The starting design was a 124-residue nanobody, modelled against an exosome protein from an unclassified Nitrosopumilus (the target sequence may be a single domain of that protein).

Target sequence: MNVVLEIGTKNYLDDLLCIKKHLSHMETLVGCHASYTLSEPSSKFGWTFFKLEFKSNLQISISEKFSDTLLKYQLNDESQTFAKFMGDYFLSRGCNVKINPVN

Starting nanobody: QVQLQESGGGLVQPGGSLRLSCAASGRTSSTSEGGWFRQAPGKGREFVASIDWSDGSTDYTDSVKGRFTISRDNAKNTMYLQMNNLKPEDTATYYCARDDDSSGLLLFNFVDHWGQGTQVTVSS

Predicted complex (target, then binder):
Amino acid sequence: MNVVLEIGTKNYLDDLLCIKKHLSHMETLVGCHASYTLSEPSSKFGWTFFKLEFKSNLQISISEKFSDTLLKYQLNDESQTFAKFMGDYFLSRGCNVKINPVN
Amino acid sequence: QVQLQESGGGLVQPGGSLRLSCAASGRTSSTSEGGWFRQAPGKGREFVASIDWSDGSTDYTDSVKGRFTISRDNAKNTMYLQMNNLKPEDTATYYCARDDDSSGLLLFNFVDHWGQGTQVTVSS
Repeated sequence: MNVVLEIGTKNYLDDLLCIKKHLSHMETLVGCHASYTLSEPSSKFGWTFFKLEFKSNLQISISEKFSDTLLKYQLNDESQTFAKFMGDYFLSRGCNVKINPVN
Repeated sequence: QVQLQESGGGLVQPGGSLRLSCAASGRTSSTSEGGWFRQAPGKGREFVASIDWSDGSTDYTDSVKGRFTISRDNAKNTMYLQMNNLKPEDTATYYCARDDDSSGLLLFNFVDHWGQGTQVTVSS
């Protein structure tokens, strides 16, 4: 089952580039390639939303490499934990987005 | 309790080099990770580089790749940032950061220890 995150932004073009850049770097860190997709955007009330889908190999590789960090979140839901972790990663790298799990 | 102290900042001309040091005092875990962030005037603190103690892997922001090198000396409990070919846009206060998590991914929320900062100014 692929993990899907919804990404919310008020500056789509800049944040899309930021997301792509840091996803590419994350793939390099964990040894994956071309293992995610990004949806077309949808805009409402000054926000733009799009979906980020992780193929299983990417999600698993991230979760294994960063398992110690993921444990710090102490959440009951693995999807919420992964979404929070990815959100904190993007924010720490300058991508000012809101992230929620879809599934 | 761990305290971090940066040193090595200064004023340098474009194209010059500086080496920042971050010395830790006090007891740290046997596994840790560390890195450098910087903050230019009027901007937020941005990630520069990190190094994972467990496997030695490094991460750099794109604007410094090929010019900056992060390293560490376990015996001295000290991290270094070698900055070559400095540009005016590298002007900032540089902060070292340490996280006792062994993951190798330095995140704002989990920085356990920050230094006080050292100023790097690159101007002609």

Residues are numbered sequentially along each chain, not by an antibody numbering scheme. Every structure and every change in binding described here was computed, and none was measured at the bench.

The nanobody sat against a helical surface, with CDR3 supplying most of the interface. Its L105 and L107 lay against the target's aromatic F85 and Y89, with L105 also reaching F66, while its F110 rested on the target's T69, K72 and Y73. The backbone of nanobody residues L106 and F108 hydrogen-bonded to the target's R93 and S92, and the nanobody's N109 bonded to the target's D88. Around this core, nanobody aspartates met basic target residues: D55 paired with K65, D59 with R93, D62 with K21 and D99 with K72. Each trial mutated the parent sequence, meaning the best design up to that point, and was compared with it.

Trial 1 made the CDR2 mutation D55->S, and predicted affinity rose sharply. D55 had formed a salt bridge with the target's K65, whereas the serine kept no lasting contact. The nanobody's D52 took over K65 and also settled against the target's L29, and its E33 gained a salt bridge with the target's R93, although its D99 lost the one with K72. Removing one of two nearby negative charges may have let the loop find a better seat, so a salt bridge is not always worth keeping. S55 entered the parent sequence.

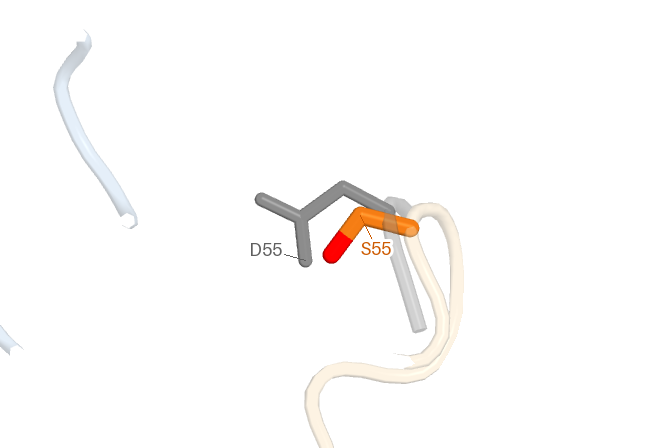
D55->S with the old binder laid onto the new pose, the old side chain gray and the new one orange; target residues, blue in these close-ups, are too distant to be drawn here. Throughout, dashed lines are the polar contacts of just the one model drawn; the discussion ignores those that don't recur across predictions.

Trial 2 tried L105->F in CDR3, which ranked far worse. The leucine had nestled against the target's F66, F85 and Y89 and made a backbone hydrogen bond to T69. With phenylalanine, the nanobody could not be placed reliably. An aromatic ring might seem a natural partner for an aromatic patch, but it was probably too large and rigid for the space available.

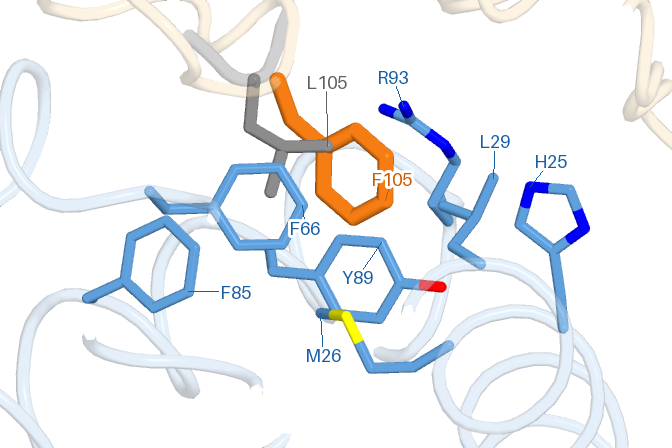
L105->F among target residues including F66, F85 and Y89.

In trial 3, L107->F came out far behind in the prediction. This CDR3 leucine had lain against the target's T69, F85, D88 and Y89, and the variant yielded no trustworthy complex. A side chain already so well surrounded likely had little room to grow.

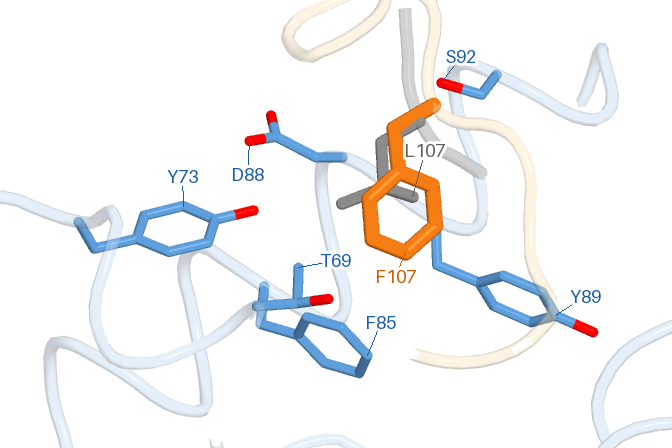
L107->F with the target's T69, Y73, F85, D88, Y89 and S92.

Trial 4 introduced G104->Y, and predicted affinity fell steeply. The CDR3 glycine had only grazed the target's K65, F66, D68 and T69, and with tyrosine the model found no convincing arrangement. Light contact need not mean spare room. Glycine can let a loop pass close to a surface or take a turn that other residues resist, and either role could explain the loss.

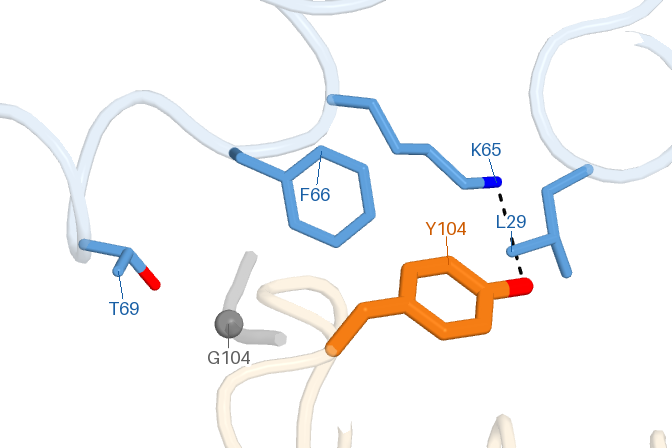
G104->Y beside the target's L29, K65, F66 and T69.

Trial 5 combined L105->I + F108->L in CDR3 and outperformed the parent sequence in silico. Isoleucine kept the leucine's contacts with the target's F66, F85 and Y89 and its backbone bond to T69, and now also pressed against T69. L108 did what the phenylalanine had done, resting on the target's S92 and bonding to it through the backbone. Elsewhere, the nanobody's F110 lost touch with T69, and its D62 and its own K65 drew close to the target's K21, the latter bringing like charges together. A subtle improvement in fit is plausible, but neither mutation can be credited alone. Both were carried forward.

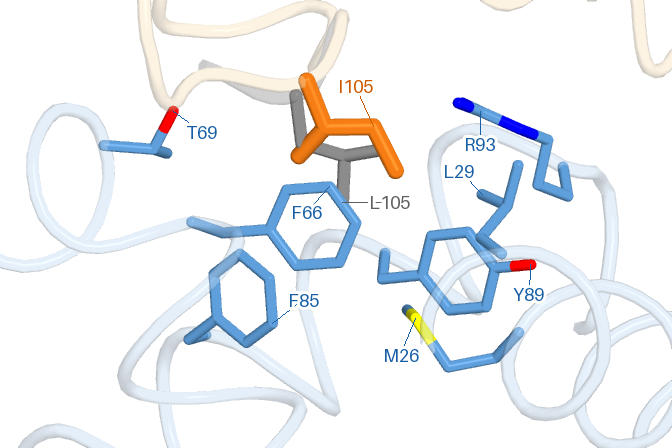
L105->I with nearby target residues including F66, T69, F85 and Y89.

With L106->Y, trial 6 ranked far below the parent sequence. This CDR3 leucine had engaged the target through a backbone hydrogen bond to R93, and the tyrosine variant had no dependable pose. A backbone bond could in principle survive a new side chain, so the contacts do not explain the result. The ring may have disturbed the loop's shape.

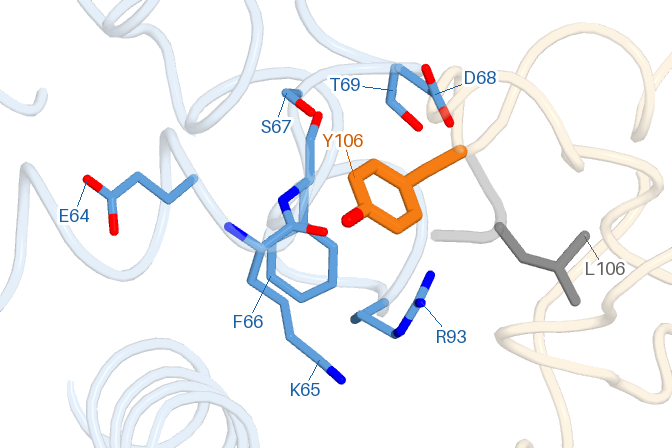
L106->Y laid onto the earlier design's pose, with the target's E64 through T69 and R93.

Trial 7 tested L107->H, which underperformed by a wide margin in silico. The leucine's packing against the target's T69, F85, D88 and Y89 gave way to an uncertain placement of the whole nanobody. Histidine is flat and polar, and was probably a poor substitute for a branched hydrocarbon in this largely nonpolar site.

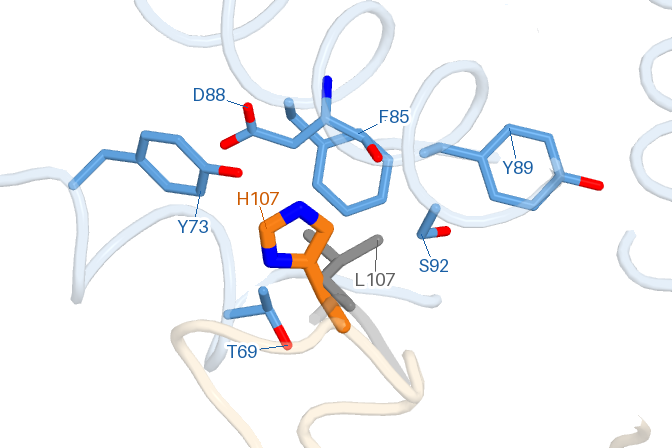
L107->H with the target's T69, Y73, F85, D88, Y89 and S92.

Trial 8 returned to L107->F, now alongside I105 and L108, and it again came out far behind in the prediction. No reliable complex replaced the one in which leucine met the target's T69, F85, D88 and Y89. Since both a polar and a nonpolar ring had fared badly here, shape appeared to matter as well as hydrophobicity.

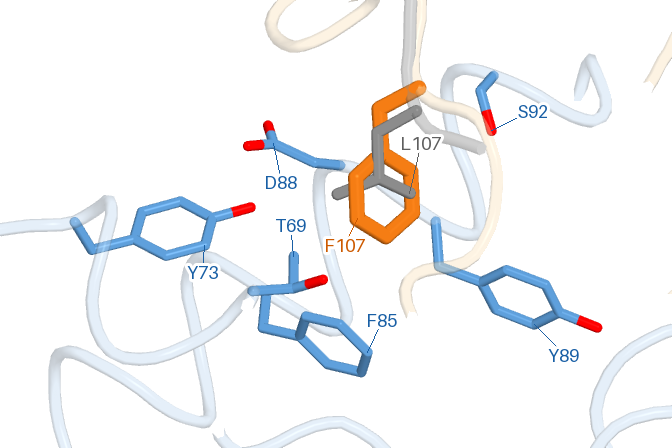
L107->F in the updated nanobody, near the target's T69, F85, D88 and Y89.

In trial 9, the CDR3 mutation D101->S raised predicted affinity. The aspartate had formed a salt bridge with the target's K72, but had also lain against the target's negatively charged D68. Serine gave up the bridge and stayed in contact with D68. Relief from repulsion, with a side chain small enough to sit there comfortably, probably outweighed the lost attraction. S101 joined the parent sequence.

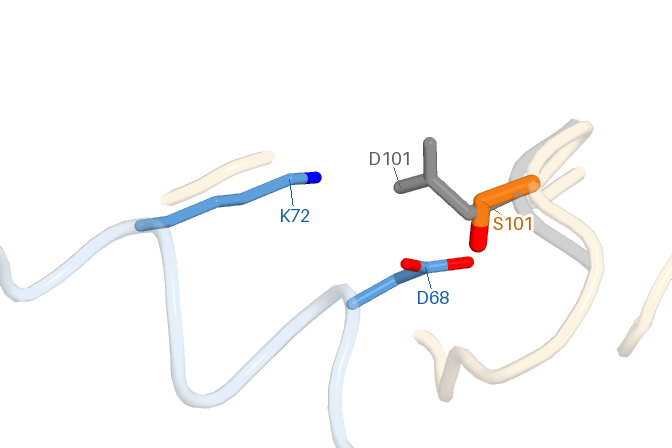
D101->S with the target's D68 and K72.

Trial 10 made S103->A, and the ranking was essentially unchanged. Both residues touched the target's D68 and formed the same backbone hydrogen bonds with S67 and D68. This CDR3 position seemed to work through its main chain, leaving the hydroxyl dispensable. With nothing gained, the parent sequence kept its serine.

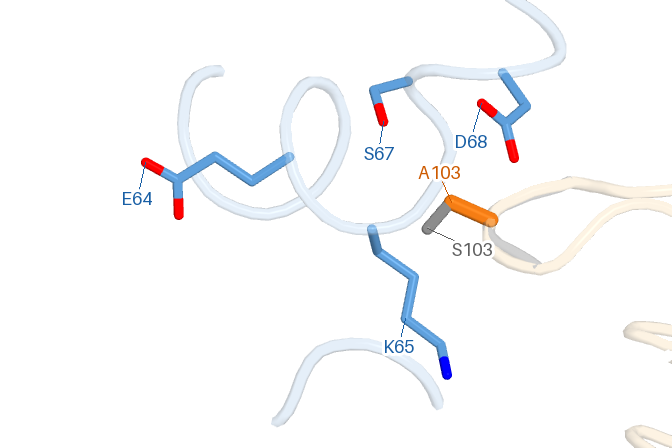
S103->A with the target's E64, K65, S67 and D68.

Trial 11 paired S101->G + S103->A and ranked far worse. G101 lost the serine's contact with the target's D68, and A103 traded its bonds with S67 and D68 for a backbone bond to T69. The nanobody's S102 also lost its backbone bond to D68, its T58 the one to H25, and its D62 its packing on K21. Because the alanine alone had been neutral, suspicion falls on the glycine or on the combination, which may have loosened this stretch of CDR3.

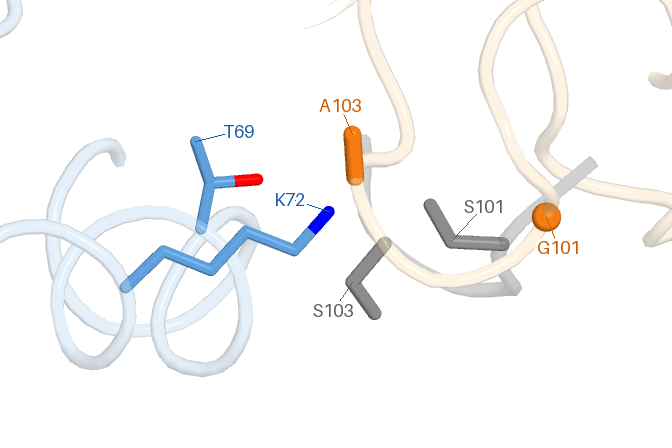
S101->G + S103->A near the target's T69 and K72, with the old binder laid onto the new pose.

Predicted affinity dropped heavily with S101->N in trial 12. Where serine had rested on the target's D68, asparagine only brushed K72. The nanobody's D59 gained a hydrogen bond to the target's H25, but its E33, F47 and D52 lost contacts with R93, H22 and L29, respectively. Being uncharged was evidently not enough at position 101. Asparagine is about as large as aspartate, and may have crowded the site without offering the salt bridge.

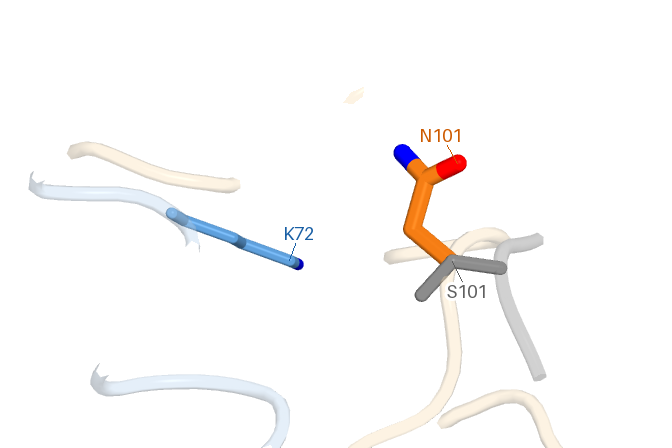
S101->N near the target's K72, with the old binder laid onto the new pose.

Trial 13, D99->L + I105->L, came out behind in the prediction. D99 in CDR3 had been only marginally in touch with the target's T69 and K72, and its replacement found no stable partner. L105 kept the aromatic contacts and the backbone bond but no longer packed against T69. Polar contacts were reshuffled, with the nanobody's D59 gaining a salt bridge to R93 and its S102 losing a backbone bond to D68, among other changes. The result fits a preference for isoleucine at 105, though the mutation at 99 could equally be responsible.

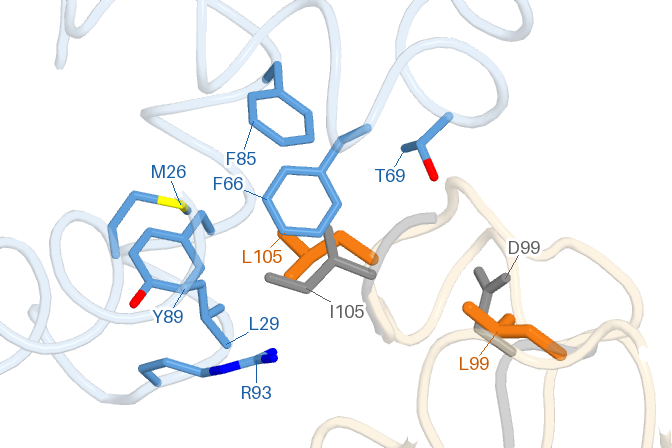
I105->L, made together with D99->L, among target residues including F66, T69, F85 and Y89.

In trial 14, L106->W underperformed badly in silico. The parent's backbone bond to the target's R93 gave way to a complex too uncertain to interpret. As with tyrosine, the cause was not visible in the contacts, but large rings appeared to suit this part of the loop poorly.

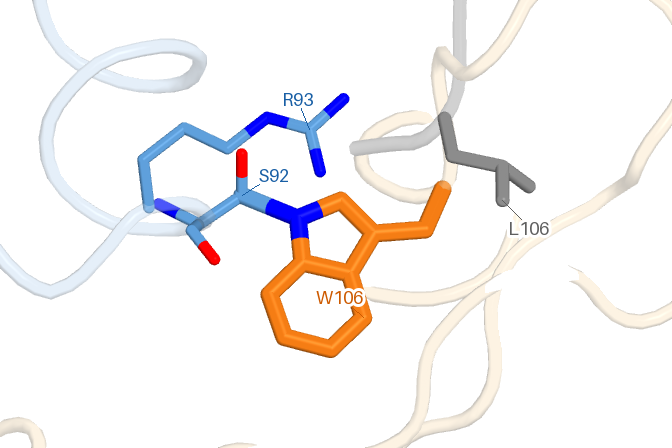
L106->W beside the target's S92 and R93.

Trial 15 brought together S50->Y + S101->G, and predicted affinity fell a long way. S50 in CDR2 had scarcely reached the target's H25, and tyrosine formed a hydrogen bond to it. However, G101 again lost D68, and the nanobody's F47, D52 and T58 lost contacts with the target's H22, L29 and H25. New contacts from F47 to the target's G94 and from S103 to T69 suggested a shifted pose. The tyrosine cannot be judged separately, since the glycine had already featured in a large loss.

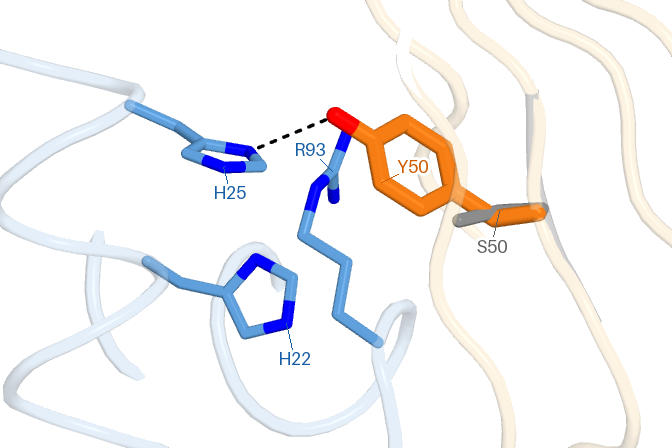
S50->Y near the target's H22, H25 and R93, with the old binder laid onto the new pose.

Trial 16 placed G104->L in CDR3 and ranked much worse. Glycine had skimmed the target's K65, F66, D68 and T69, and leucine managed only faint contact with F66 and T69. Farther away, the nanobody's F47 left the target's H22 and its T58 lost the backbone bond to H25. Together with the tyrosine result, this suggested that bulk at 104 unseats the nanobody rather than filling a cavity.

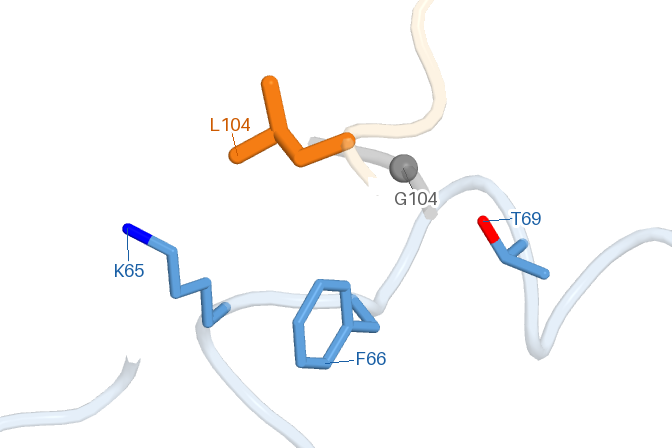
G104->L with the target's K65, F66 and T69.

The best design overall was the one from trial 9, carrying D55->S + D101->S + L105->I + F108->L. It ranked far better than the starting design, and its interface was predicted with confidence.

Final nanobody: QVQLQESGGGLVQPGGSLRLSCAASGRTSSTSEGGWFRQAPGKGREFVASIDWSSGSTDYTDSVKGRFTISRDNAKNTMYLQMNNLKPEDTATYYCARDDSSSGILLLNFVDHWGQGTQVTVSS

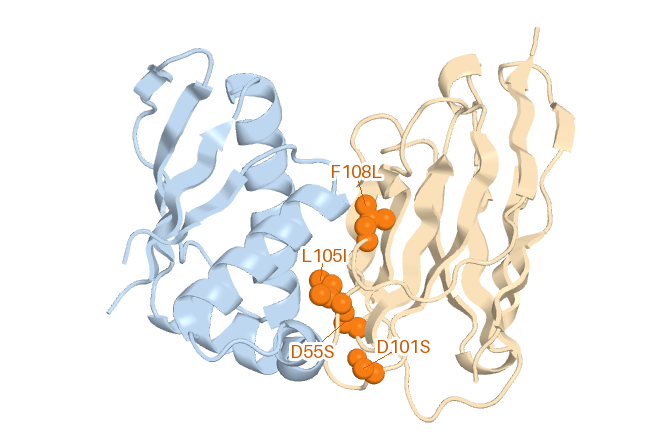
The final complex, with the target pale blue, the nanobody pale orange and the side chains that differ from the start as orange spheres.

For this target, the predictions favor a CDR3 that lays medium-sized aliphatic side chains on the patch formed by F66, T69, F85 and Y89. In the nanobody, that means isoleucine or leucine at 105 and leucine at 107, flanked by glycine at 104 and leucines at 106 and 108, whose backbone bonds to the target's R93 and S92. The nanobody's N109 on the target's D88 and its F110 on T69, K72 and Y73 complete this core, though neither was varied. Beside the target's D68, the predictions favor serine at nanobody position 101 and an undisturbed backbone at 102 and 103, with serine or alanine serving equally at 103.

Around the core, the best model pairs the nanobody's E33 with the target's R93, its D52 with K65, and its D59 and D62 with K21, while its F47 and T58 hold H22 and H25. Serine is favored over a further acid at 55. The predictions argue against rings anywhere from 104 to 107, leucine at 104, and aspartate, asparagine or probably glycine at 101. They favor close fit and well-placed charges over larger side chains or extra salt bridges.